Interviewer: The target here is Polymer-forming cytoskeletal, a bacterial protein, possibly shown as only one domain. The binder is a nanobody of 118 residues, numbered straight along the chain. These are the sequences.
Target: MRTGFSGSEETLLGRGAEFNGTLTFKDSVRIEGKLTGEISSDGTLIIGEGGEVQAEIKVDTVIIQGRLVGNVQAKSAVELHATGFLKGNVTTVSLNIHKGAIFNGTSSMPEGPITAQPPVQTSTLPDL
Starting nanobody: QVQLVESGGGLVQAGGSLRLSCVVSGSVSSVESTGWYRQAPGKQRELVAAIYGKDVIIYVDSVKGRFTISKDNAKKTVYLQMNSLKPEDTADYFCNLKYRDGGEYDVWGQGTQVTVSS

In silico complex, binder last:
Amino acid sequence: MRTGFSGSEETLLGRGAEFNGTLTFKDSVRIEGKLTGEISSDGTLIIGEGGEVQAEIKVDTVIIQGRLVGNVQAKSAVELHATGFLKGNVTTVSLNIHKGAIFNGTSSMPEGPITAQPPVQTSTLPDL
Amino acid sequence: QVQLVESGGGLVQAGGSLRLSCVVSGSVSSVESTGWYRQAPGKQRELVAAIYGKDVIIYVDSVKGRFTISKDNAKKTVYLQMNSLKPEDTADYFCNLKYRDGGEYDVWGQGTQVTVSS
Repeated sequence: MRTGFSGSEETLLGRGAEFNGTLTFKDSVRIEGKLTGEISSDGTLIIGEGGEVQAEIKVDTVIIQGRLVGNVQAKSAVELHATGFLKGNVTTVSLNIHKGAIFNGTSSMPEGPITAQPPVQTSTLPDL
Repeated sequence: QVQLVESGGGLVQAGGSLRLSCVVSGSVSSVESTGWYRQAPGKQRELVAAIYGKDVIIYVDSVKGRFTISKDNAKKTVYLQMNSLKPEDTADYFCNLKYRDGGEYDVWGQGTQVTVSS
């Protein structure tokens, strides 16, 4: 039997933390301090209010409530919250930008099974 | 009453290896982080590597791929394995422990010198 929230524990890099380098983690990190460099994980990154990150990001999911400058590769999602600032290019399958957020950059979504579908239905198309 | 004792420094030729150890003495109830910092003459102390919580690890880029931080909770010891050493790694190396026990504590060791000759 599995509990509803087993497994993930969030580690906090608090407002006094300031790092230049490479951060790796497995589950979840919340950054409220300063980081410059690289962040790499298969887990969830949360840049909290007060967080200032200038880094190349490769994660599963990033939630941005603070400030991020750099390029983001997020396998599952980028959530840019109302207090968030993102400057850089984003590659992800899901990008949510909340009202009030600032995004200055480009986004791209990797090719997948989902096609653009205003009122027509399409499931697959033959190649040429 | 928490004290940190470093060992393992010394003189080594470039390309060589050293392993630093930091033994924590005293009772520590809630460790926030442990890490290694270094200070070369005329420079500010800089982070080398740290462990926060269970598995959050930070390395400064200049040591990434060459240095490995680890800990052994049973021995209350933090290690820094240093491979492919360069003259630029020459510095005093300091162990650091941040913990909570009724308040917030930030404890440093006395340092161990690493000298890498060309």
How does the starting design sit?

Designer: Mostly through its second binding loop, CDR2, laid against the target's strands. Binder I57 and Y59 form backbone-to-backbone hydrogen bonds with target T24 and T22. Around them, Y52 rests on L13 and F19, V56 on T11, L23, F25 and V29, and I58 on F19 and L23. Charge matters too: K54 pairs with target E9, and D55 lies over K26 but near the like-charged D27. Just outside the loop, L47 covers F19, D61 bonds to T22, and K64 pairs with E38. No laboratory affinity data support any of this; the structures and the binding outcomes alike are computed.

Interviewer: The first trial is K54Y, in CDR2. The lysine forms a salt bridge with target E9. What is the predicted effect on binding?

Designer: Negative. The predicted loss is plain, and the running best remains the starting design. The new tyrosine has no placement the model can settle on. A likely reason is charge: tyrosine is neutral, so it cannot replace lysine's pairing with the acidic E9.

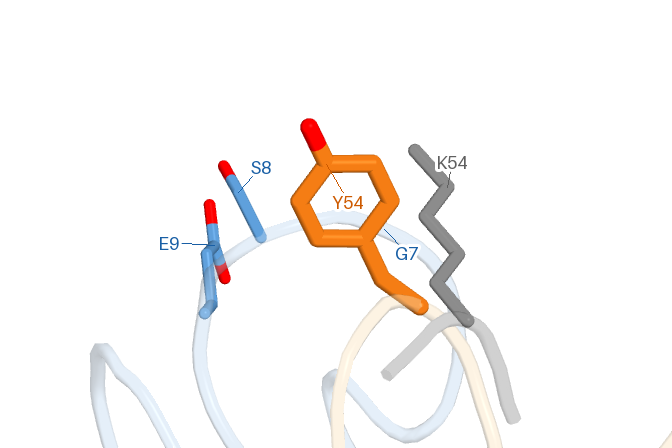
K54Y in close-up, with the old side chain in gray, the new one in orange and target residues G7, S8 and E9 in blue. Only one of the repeated predictions is pictured each time, with dashes for its possible hydrogen bonds; some don't hold up in repeat predictions, and the text doesn't count them.

Interviewer: Next, G53D, one position earlier in CDR2. The glycine has no lasting contact with the target. Gain, loss, or no real change in predicted binding?

Designer: Gain, a plain one, so G53D is carried forward. D53 is modelled with a hydrogen bond to target T11, and neighbouring Y52 now reaches T11 as well, though V56 gives up L23. Probably the polar aspartate offers T11 a partner that glycine, with no side chain, cannot.

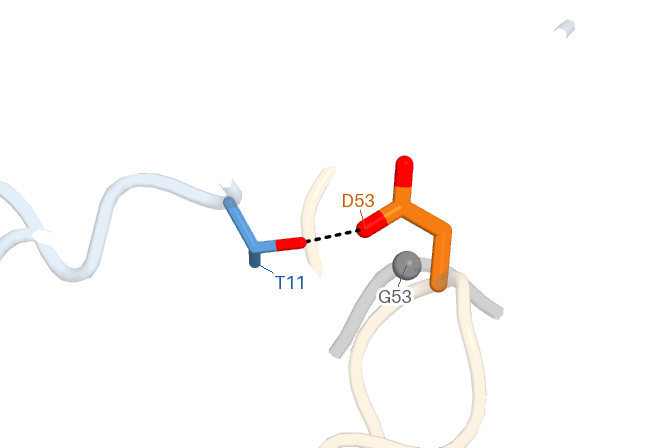
G53D in close-up, with target residue T11.

Interviewer: The third trial pairs D53G, which returns that position to glycine, with D106E in CDR3. D53 bonds to target T11; D106 has no steady contact. Does the pair make a weaker predicted binder?

Designer: Yes, much weaker, so D53 and D106 both stay. G53 only grazes S6, G7, S8 and T11, E106 still touches nothing steadily, and the whole pose shifts. Y52 loses T11 while V56 regains L23. Losing the aspartate's hydrogen bond probably contributes, but the two mutations are not separated, and the contacts don't show what D106E adds.

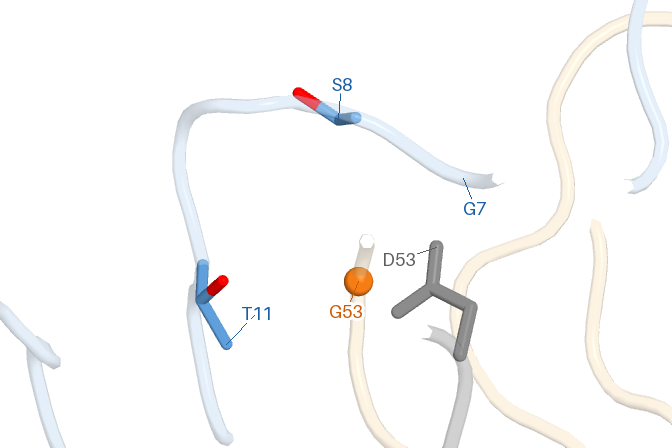
D53G in close-up, with target residues G7, S8 and T11.

Interviewer: Then I58D, in CDR2. The isoleucine is pressed against target F19 and L23. Does this mutation undermine what the running best already does well, by prediction?

Designer: Yes, it undermines it badly, and I58 is kept. The model cannot place the aspartate with any certainty. The likely problem is a charged side chain where the target presents greasy ones.

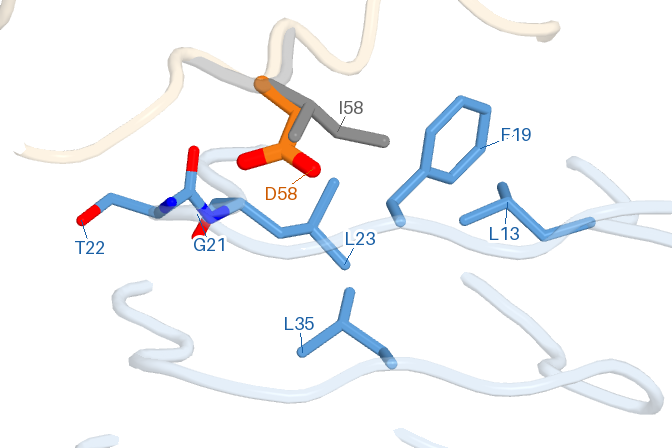
I58D laid onto the earlier design's pose, with target residues L13, F19, G21, T22, L23 and L35.

Interviewer: D55S is next, also in CDR2. The aspartate holds a salt bridge with target K26. True or false: the mutation would cost the binder some of its predicted binding?

Designer: True, and the predicted cost is large; D55 stays. S55 merely brushes T24 and F25, and the link to K26 is gone. Serine is polar but uncharged, which probably leaves the lysine without its partner.

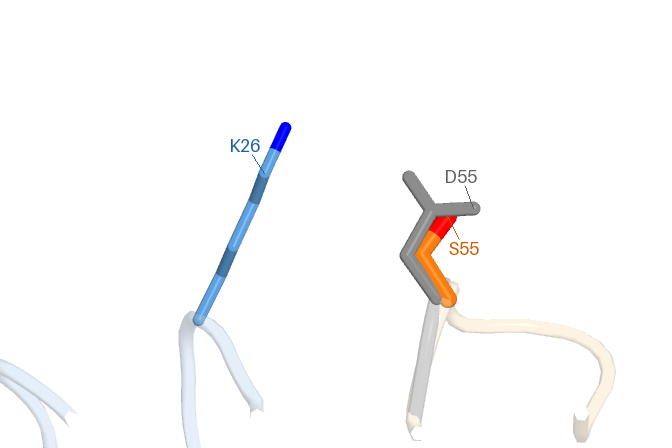
D55S in close-up, with target residue K26.

Interviewer: Now Y52D, near the start of CDR2. The tyrosine lies across target T11, L13 and F19. What is the predicted effect?

Designer: Negative, and strongly so. The running best keeps Y52. No reliable position emerges for D52. An aspartate is small and charged, so it likely cannot supply the broad aromatic surface that covers those three residues.

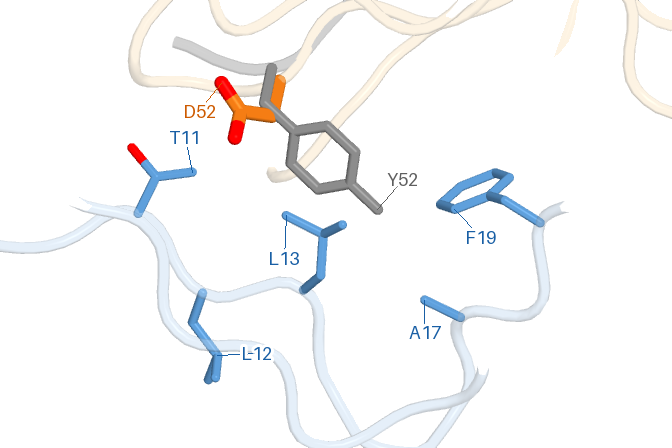
Y52D laid onto the earlier design's pose, with target residues T11, L12, L13, A17 and F19.

Interviewer: The seventh trial makes two mutations in CDR2, I57F and Y59E. Both old residues use their backbones, I57 bonding to target T24 and Y59 to T22. Gain, loss, or no real change in predicted binding?

Designer: Loss, a large one, and neither mutation is kept. Yet both backbone hydrogen bonds survive in the model, with F57 still on T24 and E59 still on T22. The listed contacts therefore don't explain the drop, and the trial cannot say which mutation is responsible.

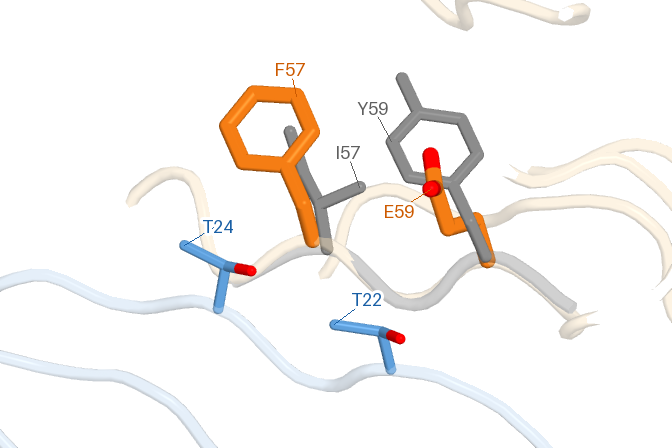
I57F and Y59E in close-up, with target residues T22 and T24.

Interviewer: I57A takes that first position alone. Again, the isoleucine's contact is the backbone hydrogen bond to target T24. Does alanine make this a weaker predicted binder?

Designer: Yes, far weaker, so I57 remains. Here the model loses its grip on residue 57, and no dependable contact can be read. Alanine is much smaller than isoleucine, and the missing bulk may leave this stretch poorly supported.

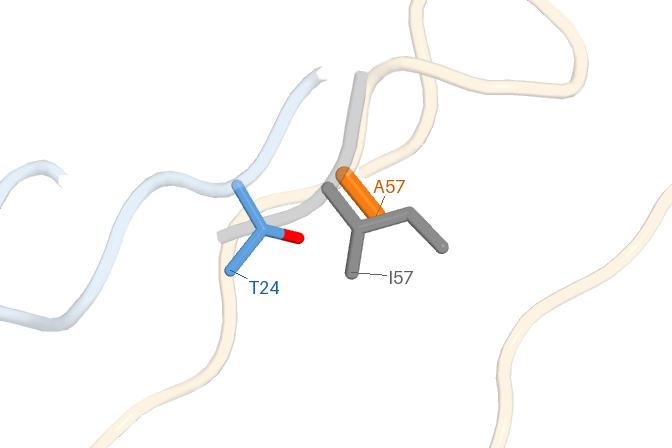
I57A in close-up, with target residue T24.

Interviewer: Another pair: E32D in CDR1 and Y59N in CDR2. E32 skims target L12 and G14, while Y59 holds T22 through its backbone. Do they undermine what the running best does well, by prediction?

Designer: They do, severely, and both are dropped. D32 has no steady contact, although N59 keeps the backbone bond to T22 and K54 even gains a hydrogen bond to the backbone of S8. That extra bond doesn't rescue the prediction. The contacts give no clear cause, and the two mutations remain tangled together.

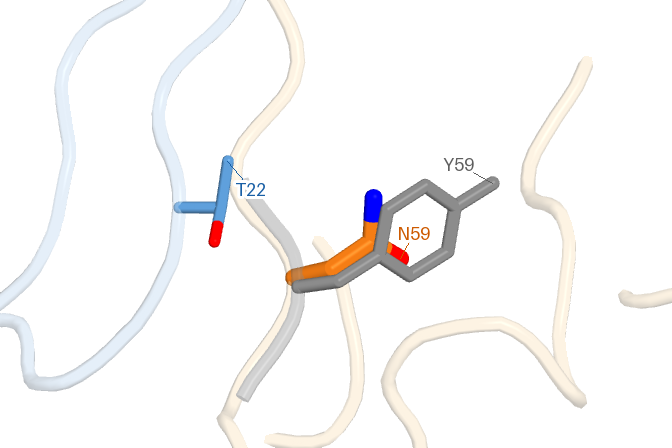
Y59N in close-up, with target residue T22.

Interviewer: D55E returns to the residue that forms a salt bridge with target K26. True or false: it would cost the binder some of its predicted binding?

Designer: False; predicted binding is about the same. Without a gain, the running best keeps D55. E55 preserves the salt bridge and also lies along K26, while K54 picks up a hydrogen bond to the backbone of E9. Glutamate carries the same negative charge as aspartate, which probably explains why the swap is tolerated.

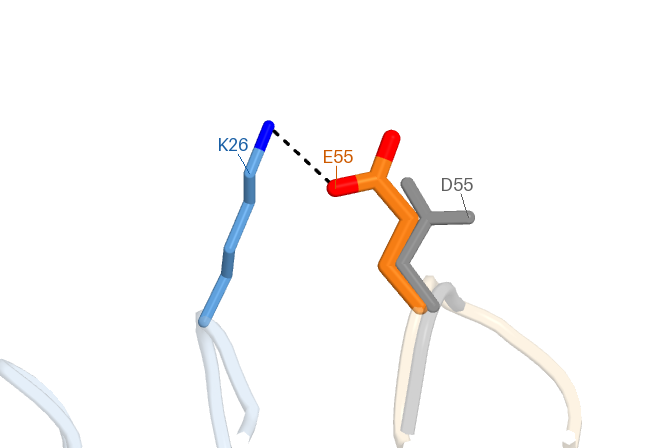
D55E in close-up, with target residue K26.

Interviewer: Position 57 again, this time I57S. The isoleucine's backbone is bonded to target T24. What is the predicted effect?

Designer: Negative, plainly though not drastically, and I57 stays. S57 retains the backbone bond to T24, so that contact cannot account for the loss. Serine is smaller and more polar than isoleucine, and the greasy bulk it lacks may be what the position needs.

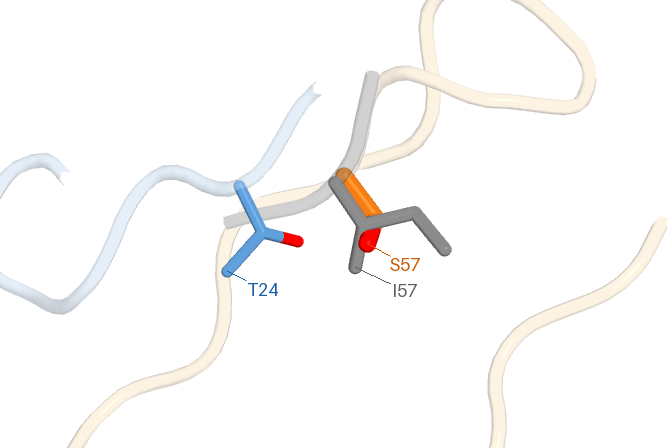
I57S in close-up, with target residue T24.

Interviewer: Y52G goes back to the tyrosine that covers target T11, L13 and F19. Gain, loss, or no real change in predicted binding?

Designer: Loss, again a large one, so Y52 is retained. The model offers no trustworthy position for G52. Glycine brings no charge, but it has no side chain either, so the absence of the aromatic ring is the likely trouble.

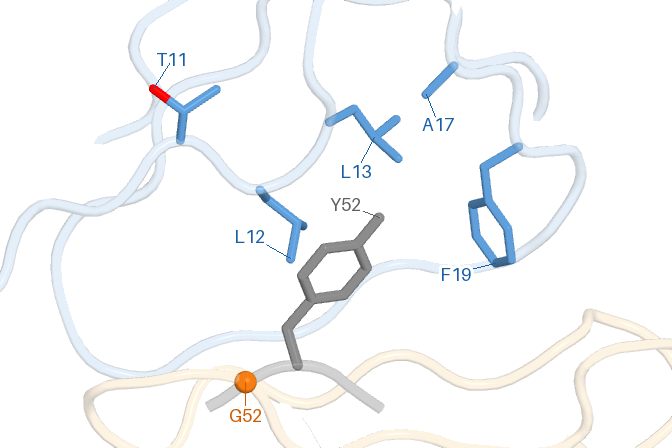
Y52G in close-up, with target residues T11, L12, L13, A17 and F19.

Interviewer: The next trial joins S33A in CDR1 to I57V in CDR2. S33 has no steady target contact; I57 has its backbone bond to T24. Does the pair make this a weaker predicted binder?

Designer: No, a stronger one, by a plain margin. Both S33A and I57V are carried forward. A33 still touches nothing steadily, and V57 keeps the bond to T24. Elsewhere, E32 gains a hydrogen bond to the backbone of G14, and I58 now reaches G21. Valine stays greasy and fairly compact, which may suit position 57, but the gain cannot be assigned to either mutation.

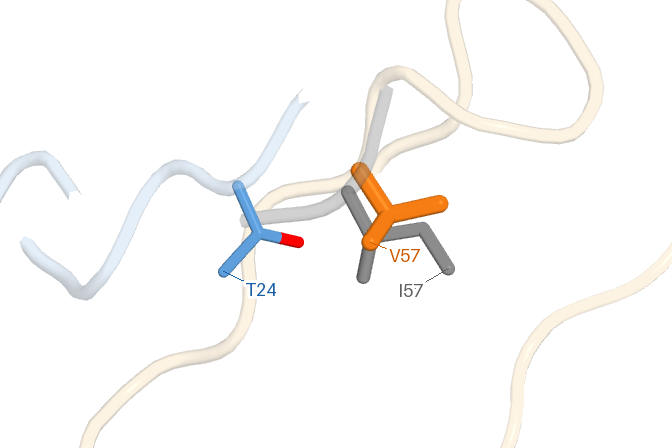
I57V in close-up, with target residue T24.

Interviewer: Y59K changes the CDR2 residue whose backbone bonds to target T22. Does it undermine what the running best already does well, by prediction?

Designer: Yes, to a plain degree, and Y59 stays. K59 still makes the backbone bond. But E32 loses its hydrogen bond to G14, and D55 no longer rests on K26, even as it escapes the like charge of D27. Those two lost contacts may account for the weaker prediction; why a lysine here would cause them is unclear.

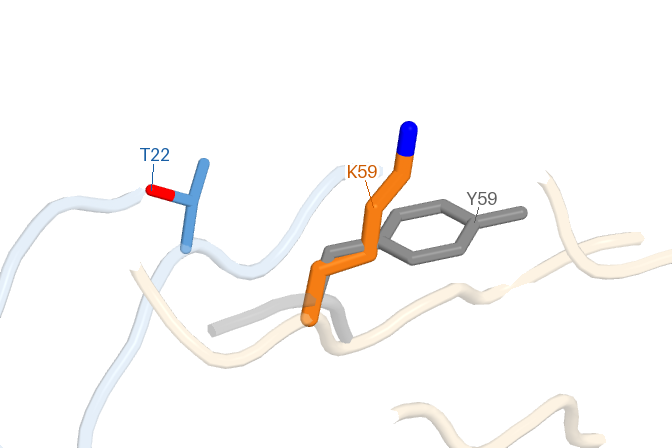
Y59K in close-up, with target residue T22.

Interviewer: E104L moves to CDR3, where the glutamate just grazes target G16. True or false: it would cost the binder some of its predicted binding?

Designer: False; predicted binding improves plainly, and E104L joins the running best. L104 settles against G16 and A17. Y52 extends to L12, K98 covers F19, R100 meets G14, and D55 is no longer crowded by D27. Leucine is greasy where glutamate is charged, a likely better match for the small, uncharged surface at G16 and A17.

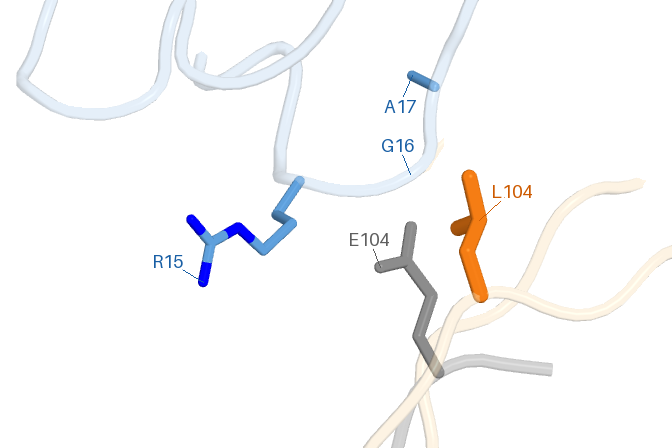
E104L in close-up, with target residues R15, G16 and A17.

Interviewer: Now I58D together with L104P. I58 is packed among target F19, G21 and L23, and L104 covers G16 and A17. What is the predicted effect?

Designer: Negative, by a wide margin; I58 and L104 both remain. Neither new residue can be positioned with confidence. I58D alone was also predicted far worse, again consistent with a charge being unwelcome in a greasy pocket. What the proline contributes is not isolated.

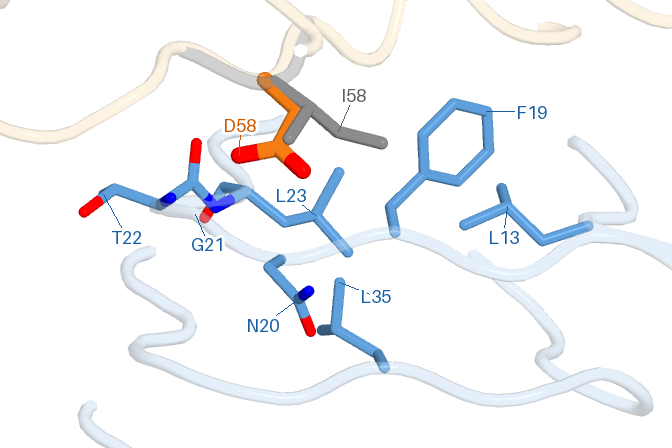
I58D laid onto the earlier design's pose, with target residues L13, F19, N20, G21, T22, L23 and L35.

Interviewer: Y52N and D55L come as a pair in CDR2. Y52 spans target T11, L12, L13 and F19, and D55 lies on K26. Gain, loss, or no real change in predicted binding?

Designer: Loss, and a large one, so neither is adopted. The model is unsure where either N52 or L55 goes. Asparagine lacks the aromatic ring and leucine lacks the negative charge, so both may hurt, but the pair doesn't divide the blame.

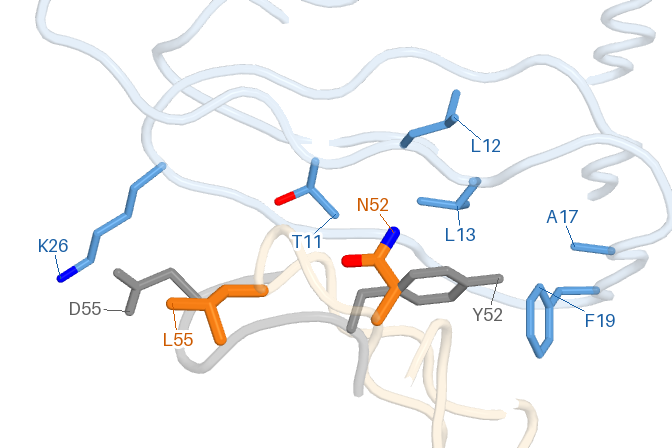
Y52N and D55L laid onto the earlier design's pose, with target residues T11, L12, L13, A17, F19 and K26.

Interviewer: And D53Y, in CDR2. In the running best, D53 sits near target E9, which carries the same charge. Does tyrosine make this a weaker predicted binder?

Designer: Yes, far weaker, and D53 is kept. Removing a like charge might sound helpful, yet Y53 finds no settled place in the model. Its size is a plausible obstacle, since the much smaller glycine and aspartate are both accommodated here.

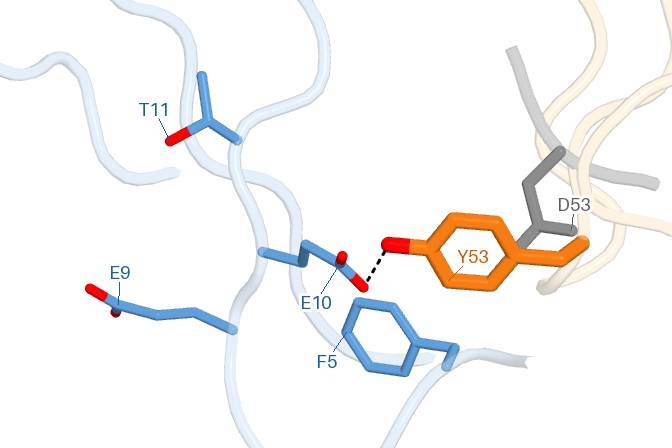
D53Y in close-up, with target residues F5, E9, E10 and T11.

Interviewer: Which design stands as the overall best?

Designer: The one carrying G53D, S33A, I57V and E104L, predicted to bind far better than the start.
Final nanobody: QVQLVESGGGLVQAGGSLRLSCVVSGSVSSVEATGWYRQAPGKQRELVAAIYDKDVVIYVDSVKGRFTISKDNAKKTVYLQMNSLKPEDTADYFCNLKYRDGGLYDVWGQGTQVTVSS

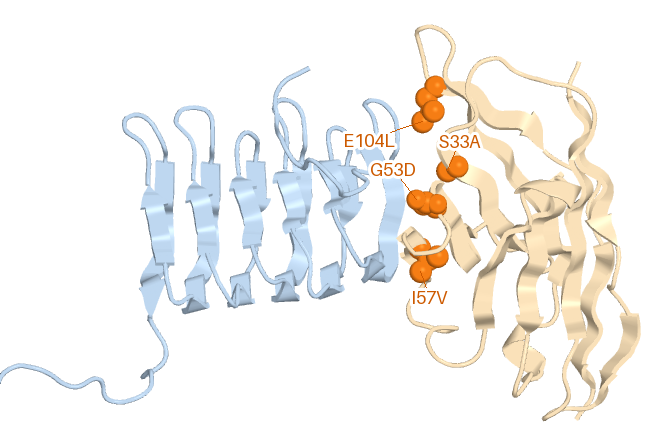
The whole final complex, with the target in pale blue, the binder in pale orange and the side chains that differ from the start as orange spheres.

Interviewer: So what does this target want from a binder?

Designer: The predictions favor a greasy, aromatic core in CDR2 with charges matched around it. Position 52 wants tyrosine over T11, L12, L13 and F19; aspartate and glycine each fail there alone. Position 58 wants a greasy side chain against F19, G21 and L23, not an acid.

Position 55 wants a negative charge for K26: aspartate and glutamate are predicted equal, while serine falls far behind. Position 54 favors lysine near E9, on the evidence of one trial. At 53, aspartate is favored over glycine, and bulky tyrosine is best avoided.

Position 57 seems to want a compact greasy residue. Alanine and serine lose; valine appears in a gain shared with S33A, and phenylalanine was only tried beside Y59E. Tyrosine is the safe choice at 59: lysine alone is worse, while glutamate and asparagine appear only in losing pairs. In CDR3, leucine at 104 is favored over glutamate against G16 and A17.

L47 on F19 and K64 with E38 also support the modelled interface, though no trial tests them. One caution covers the whole strand: keeping the backbone bonds to T22 and T24 is not enough, because several variants keep them and are still predicted to bind worse.